The target is a DUF892 family protein from Flavobacterium sp.

Target sequence: MITTKNNQPNQNKTDNSFQKHIESKNCNAFLDELIDIYNSEKNLNVTLPEMIKNAHDTETEKALTTHLKFTQEHIKRLEDFFVSINQPVN

Starting binder: NEPKIIKKRADDLIRMVKKLSILIEESDEDEELKEKLDQILDIVKAIVEGYLKILTKKLGENSDEVIKSIKKIIKYMDKILDDIFKDIKEKKKD

Structure prediction before any mutation:
């Protein structure tokens, strides 16, 4: 099958083509679940600093500190993705 | 407590990966959708890898079955990402 990249009717920032594709694949809850994961990462970002302060040993403190850095990176990547599909998030 | 919360989140992510794999298989004709799904799968993989690290440090033997499941899912995500990346590169060469 030979396909060519032809015109792209992408008009402006209100293009929700990703959401429409997800709806057409009968996976309407998928985006809601992704937003739940994002909110969970945001909540972990708020709670991890207290867990680090309350850590009883250095290994736990280091593991939680490392996890906090990863959590912050994941939040940034998710936010960039949501911007790219015009999905508002808190 | 923290290990129970992370385990629940890992279980939720495993379900998400299964849905992503279905969506990716159904998106063969739509390269823009496939690229977006690829981006999400990569992010989800990074999150799951982070949870694996913390579970391995914190839970010990009680988490062995969860750790095994997470490792299998990571391998599966790696395979999907490699297949998508190969397919995208081959189309660009044409």
């Amino acid at each position: 099958m030979i396909t060519t990249k032809n015109n792209q009717p992408n008009q402006n920032k209100t293009d929700n083509s990703f959401q429409k594709h997800i709806e057409s694949k009968n996976c309407n809850a998928f985006l809601d679940e992704l937003i739940d994961i994002y909110n969970s990462e945001k909540n972990l970002n708020v709670t991890l600093p207290e867990m680090i302060k309350n850590a009883h040993d250095t290994e736990t403190e280091k593991a939680l500190t490392t996890h906090l850095k990863f959590t912050q990176e994941h939040i940034k990547r998710l936010e960039d993705f949501f911007v790219s599909i015009n999905q508002p998030v808190n | 407590n923290e290990p129970k919360i992370i385990k629940k989140r890992a279980d939720d992510l495993i379900r998400m990966v299964k849905k992503l794999s279905i969506l990716i298989e159904e998106s063969d004709e739509d390269e823009e959708l496939k690229e977006k799904l690829d981006q999400i799968l990569d992010i989800v993989k990074a999150i799951v890898e982070g949870y694996l690290k913390i579970l391995t440090k914190k839970l010990g033997e009680n988490s062995d079955e969860v750790i095994k499941s997470i490792k299998k899912i990571i391998k599966y995500m790696d395979k999907i990402l490699d297949d998508i990346f190969k397919d995208i590169k081959e189309k660009k060469k044409d």

All structures and binding effects described here are computed, not measured.

## Trial 1: L20V/E26S/L33F

In the starting binder, L20 and E26 of helix 1 touch target F30 and K25 respectively, while L33 of helix 2 rests on target F18 and H21. Predicted binding under L20V/E26S/L33F is greatly improved.

V20 and S26 make no lasting contact, but the larger F33 keeps both of leucine's partners and adds target I22 and K25. The ring plausibly covers this patch better, although the substitutions are not tested separately. This design becomes the template, the best so far, on which trials build until another beats it.

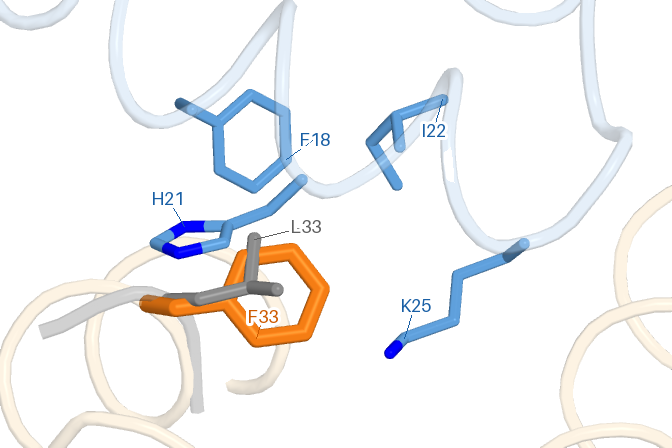
L33F beside target F18, H21, I22 and K25, with the old side chain gray, the new one orange and target residues blue. Throughout, dashed lines are the polar contacts of just the one model drawn; the description keeps to bonds found in a majority of the models.

## Trial 2: I73Q

Binder I73, in helix 3, lies against target I37. The I73Q binder is predicted to bind more weakly than the template.

Q73 finds no steady partner, and nearby binder Y76 loses target E33. A polar amide is probably a poor replacement in a hydrophobic contact.

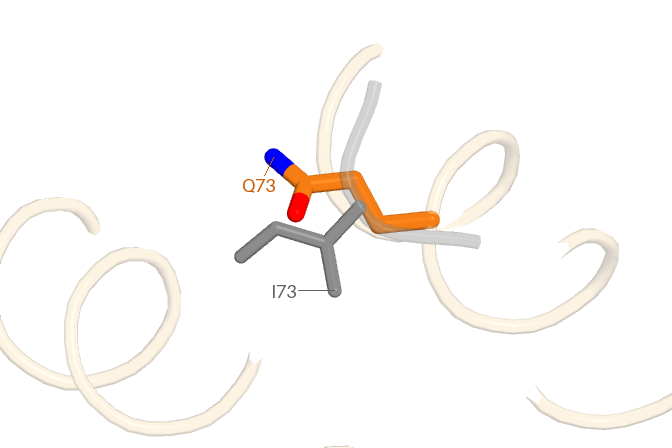
I73Q, with the old binder overlaid on the new pose and no target residue near enough to draw.

## Trial 3: D30E/I54F/Y76I

The binder's loop residue D30 touches target H21, I54 in helix 2 touches target L64 and H67, and Y76 in helix 3 spans target E33, D36 and I37. The predicted effect is much weaker binding.

E30 adds a hydrogen bond to H21, but F54 trades H67 for target A63 and I76 loses all steady contact. Removing tyrosine's broad surface may be costly, though its share cannot be isolated.

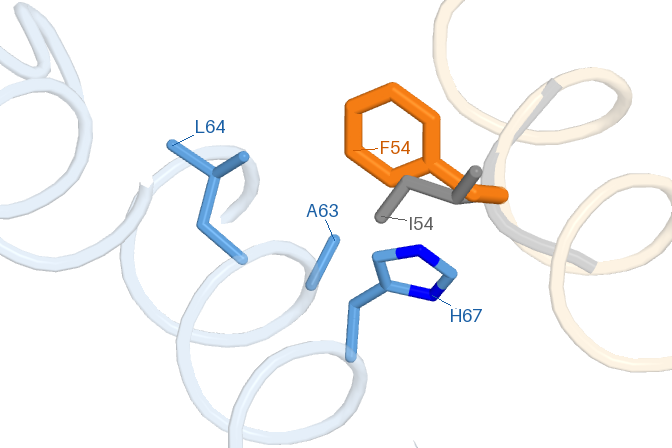
I54F with target A63, L64 and H67.

## Trial 4: I80L

Binder I80, in helix 3, sits on target F30 and E33. Modelled binding under I80L is impaired.

L80 holds neither contact, and the pose shifts, bringing M16 of binder helix 1 onto those residues. Leucine and isoleucine differ only in branching, so shape seems to matter here as well as hydrophobicity.

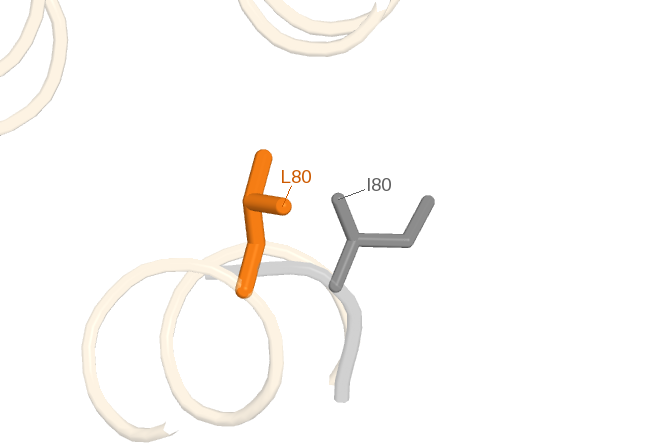
I80L, with the old binder overlaid on the new pose and no target residue within drawing range.

## Trial 5: I84W

Binder I84, further along helix 3, only grazes target C27. The I84W binder is expected to bind about as strongly as the template.

W84 reaches target K25 while binder F33 loses it, so the extra bulk may just exchange one contact for another. The template stays.

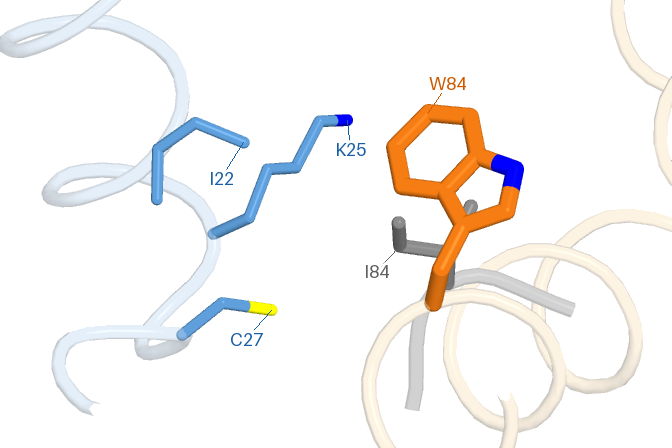
I84W with target I22, K25 and C27.

## Trial 6: Y51R

Binder Y51, in helix 2, hydrogen-bonds to target E41 and leans on target L44 and H67. The predicted effect of Y51R is weaker binding.

R51 forms a salt bridge with E41 and a hydrogen bond to target S40, but gives up the packing. The new polar contacts apparently cannot replace a ring that both covers surface and presents a hydroxyl.

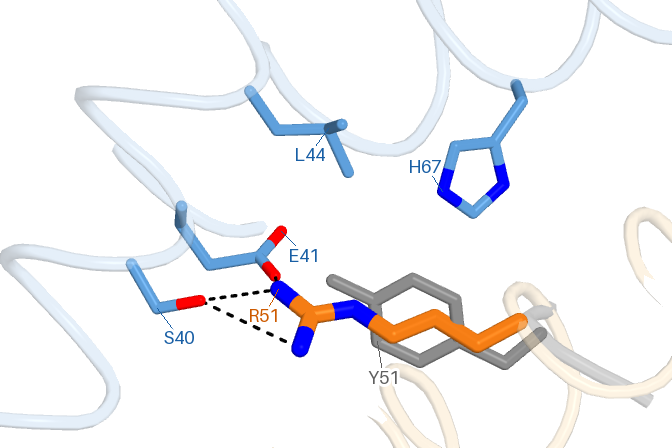
Y51R with target S40, E41, L44 and H67.

## Trial 7: E29Y

The binder's loop residue E29 forms a salt bridge with target K25. Computed binding under E29Y is improved.

Y29 lies against K25, and binder D30 gains a hydrogen bond to target H21. Lysine's long hydrocarbon stem can support an aromatic ring, which may be worth more than an exposed charge pair competing with water. E29Y joins the template.

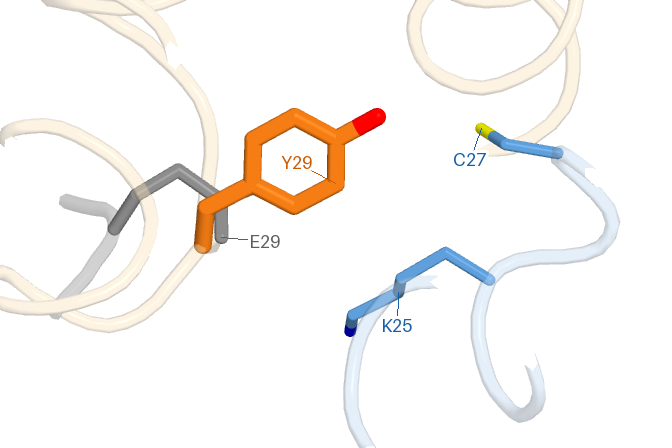
E29Y with target K25 and C27.

## Trial 8: D87L

Binder D87, late in helix 3, touches target K25 and C27. The D87L binder is predicted to bind about as well as the template.

L87 keeps both contacts, suggesting that the negative charge is dispensable here. The template retains D87.

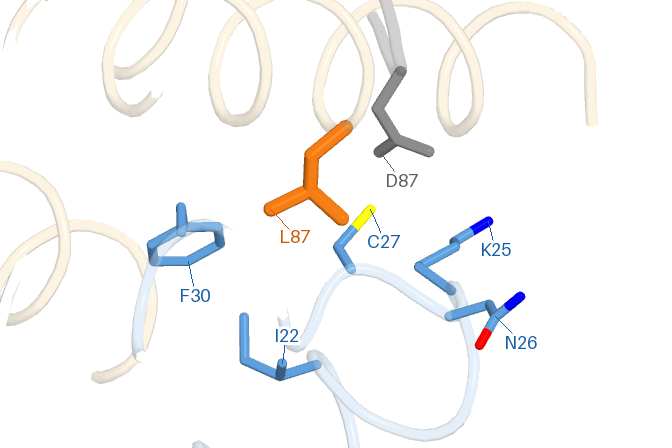
D87L with target I22, K25, N26, C27 and F30.

## Trial 9: L37F/Q39F/S69H

In binder helix 2, L37 touches target F18 and F30, and Q39 touches target F81. S69 in helix 3 brushes target S40 and L44. The expected effect of the three substitutions is weaker binding.

F39 adds target R77, and H69 hydrogen-bonds to S40 and rests on L44. However, F37 loses F18, and binder D30 loses its bond to target H21. The larger side chains may disturb the existing fit.

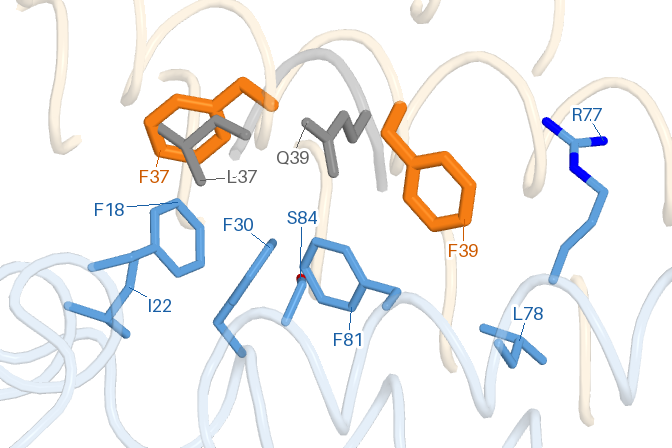
L37F and Q39F with target F18, F30, R77 and F81 among the surrounding residues.

## Trial 10: V66Q

Binder V66, in helix 3, makes only glancing contact with target M51. Predicted binding under V66Q is severely impaired.

Q66 touches M51 and hydrogen-bonds to target H67, yet binder I54, K58 and N62 lose contacts with target L64, T60 and M51 respectively. The longer, polar side chain probably fits badly in this largely hydrophobic corner and unsettles its neighbors.

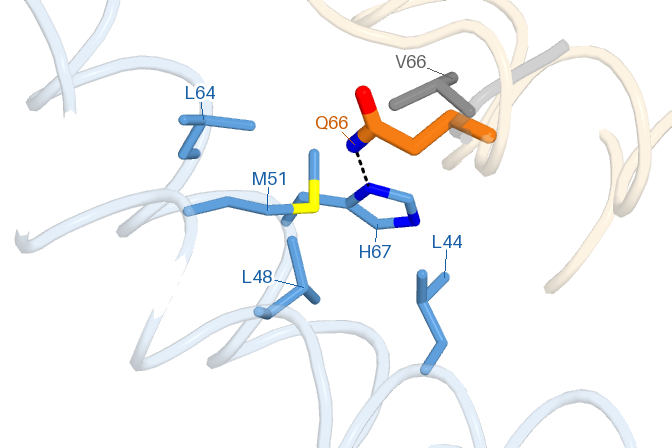
V66Q with target L44, L48, M51, L64 and H67.

## Trial 11: K58Y/V66Q/E90D

The backbone of binder loop residue K58 hydrogen-bonds to target T60. In helix 3, V66 grazes target M51 and E90 has no steady partner. This binder is modelled as binding more weakly than the template.

Y58 touches target A63 but loses the backbone bond, Q66 again bonds to target H67, and D90 stays unengaged. V66Q, unfavorable alone, is the likeliest cause; the contacts do not explain why the drop is smaller here.

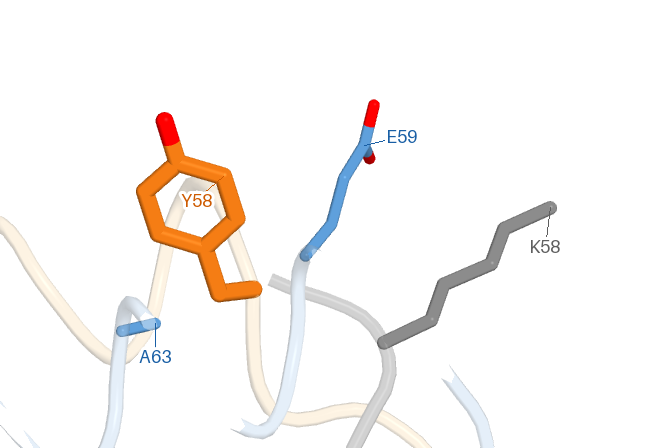
K58Y with target E59 and A63, the old binder overlaid on the new pose.

## Trial 12: D83Y

Binder D83, in helix 3, skims target C27, A29 and F30. The predicted effect of D83Y is binding that is neither stronger nor weaker.

Y83 settles on F30, while binder V44 loses target I37. An added ring at this peripheral position seems to bring no net benefit, and the template is unchanged.

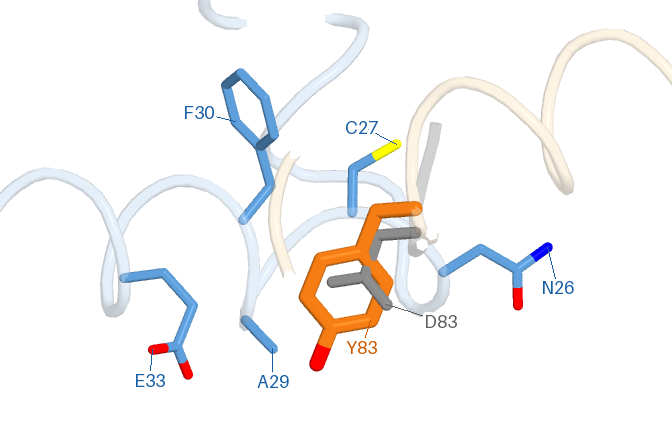
D83Y with target N26, C27, A29, F30 and E33.

## Trial 13: L59H/E65V/D87A

Binder loop residue L59 lightly touches target T60, A63 and L64. In helix 3, E65 contacts target M51, and D87 contacts target K25 and C27. Computed binding under these substitutions is impaired.

H59 meets target E59, T60 and A63, V65 keeps M51, and A87 keeps only C27. Binder D42 also loses its salt bridge with target R77. With gains and losses so scattered, no single cause stands out.

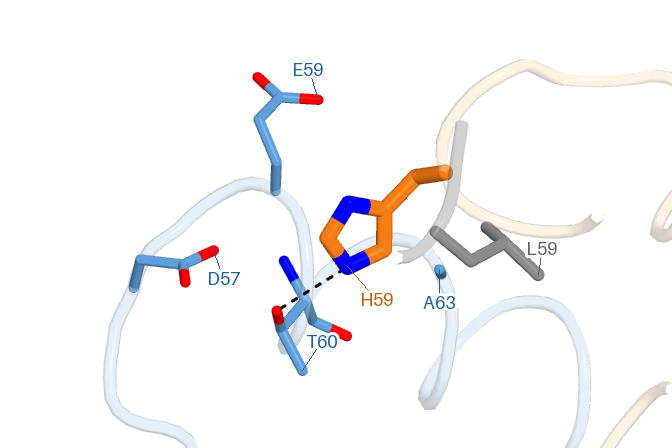
L59H with target D57, E59, T60 and A63, the old binder overlaid on the new pose.

## Trial 14: I47M/I73L/D87E

Binder I47, in helix 2, rests on target E41 and H74. In helix 3, I73 touches target I37, and D87 touches target K25 and C27. This binder is predicted to bind far more weakly than the template.

M47 adds I37, L73 keeps it, and E87 retains only C27. Binder V44, Y51 and I54 each lose a contact. Reshaping the central side chains may disturb the packing, but the contacts hardly explain so large a drop.

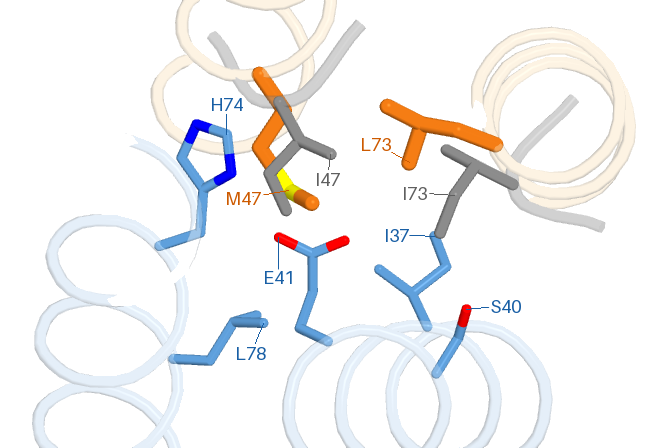
I47M and I73L with target I37, S40, E41, H74 and L78.

## Trial 15: D42E/E61R/D83N

Binder D42, in helix 2, forms a salt bridge with target R77. In helix 3, E61 grazes target H56, and D83 grazes target C27, A29 and F30. The expected effect is essentially unchanged binding.

E42 only brushes R77, R61 has no lasting partner, and N83 lies on F30. The salt bridge seems to contribute little, unless another substitution offsets its loss. None is carried forward.

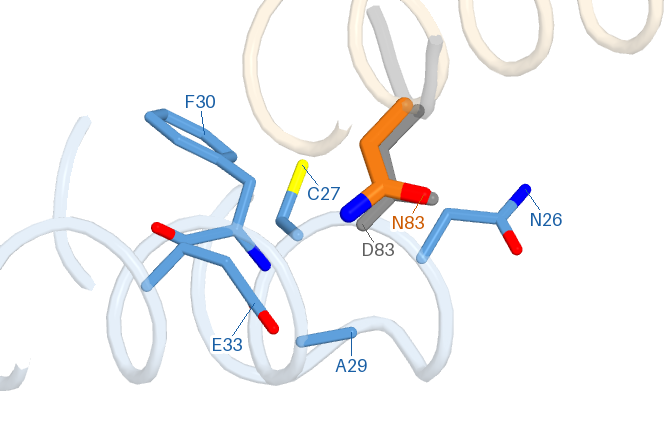
D83N with target N26, C27, A29, F30 and E33.

## Trial 16: Y29V

Binder loop residue Y29 lies against target K25. Predicted binding under Y29V is greatly impaired.

V29 makes no steady contact, and binder D30 and L37 lose their hold on target H21 and F18. Valine is probably too short to reach K25, which both glutamate and tyrosine engage.

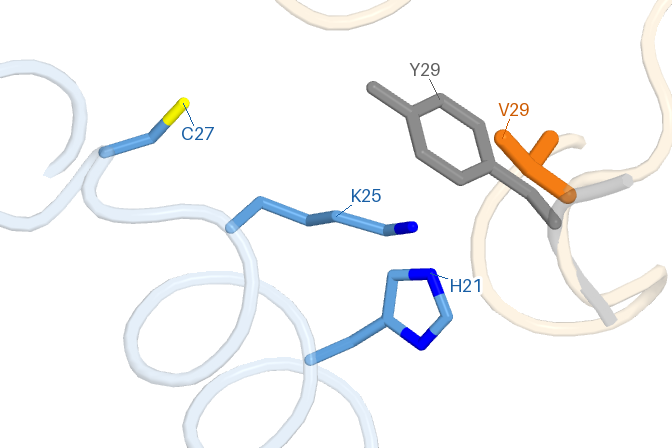
Y29V with target H21, K25 and C27.

## What the target wants

The best design comes from trial 7. It carries L20V/E26S/L33F/E29Y and is predicted to bind much more strongly than the starting binder.

Final binder: NEPKIIKKRADDLIRMVKKVSILIESSDYDEEFKEKLDQILDIVKAIVEGYLKILTKKLGENSDEVIKSIKKIIKYMDKILDDIFKDIKEKKKD

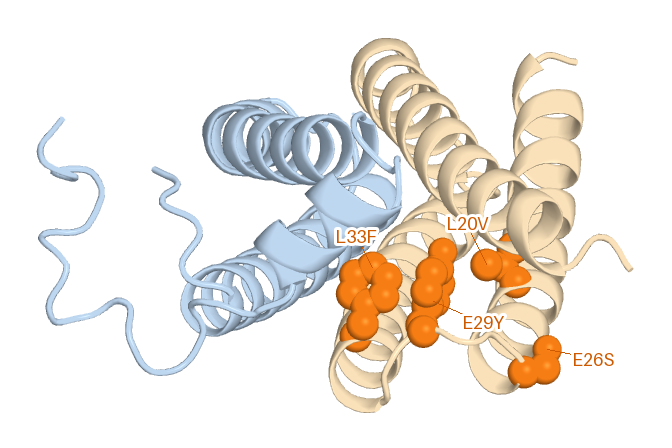
The final complex, with the target pale blue, the binder pale orange and side chains that differ from the start as orange spheres.

The confidently predicted interface rests on binder helices 2 and 3 and the loops flanking helix 2. Single substitutions give the clearest guidance. The predictions favor tyrosine at binder position 29 against target K25, and tyrosine at 51 to bond with target E41 while covering L44 and H67. They favor isoleucine at 73 and 80, against target I37 and F30 respectively, and a small nonpolar residue at 66.

Combined substitutions suggest, less firmly, phenylalanine at binder position 33 over target F18, H21 and I22, and keeping binder L37, I47, I54 and Y76. Positions 83, 84 and 87 tolerate change without predicted gain.

The predictions argue against shortening binder residue 29 to valine, putting glutamine at 66 or 73, and swapping isoleucine for leucine at 80. Across this target, they generally favor well-fitted packing over extra hydrogen bonds or salt bridges gained at its expense.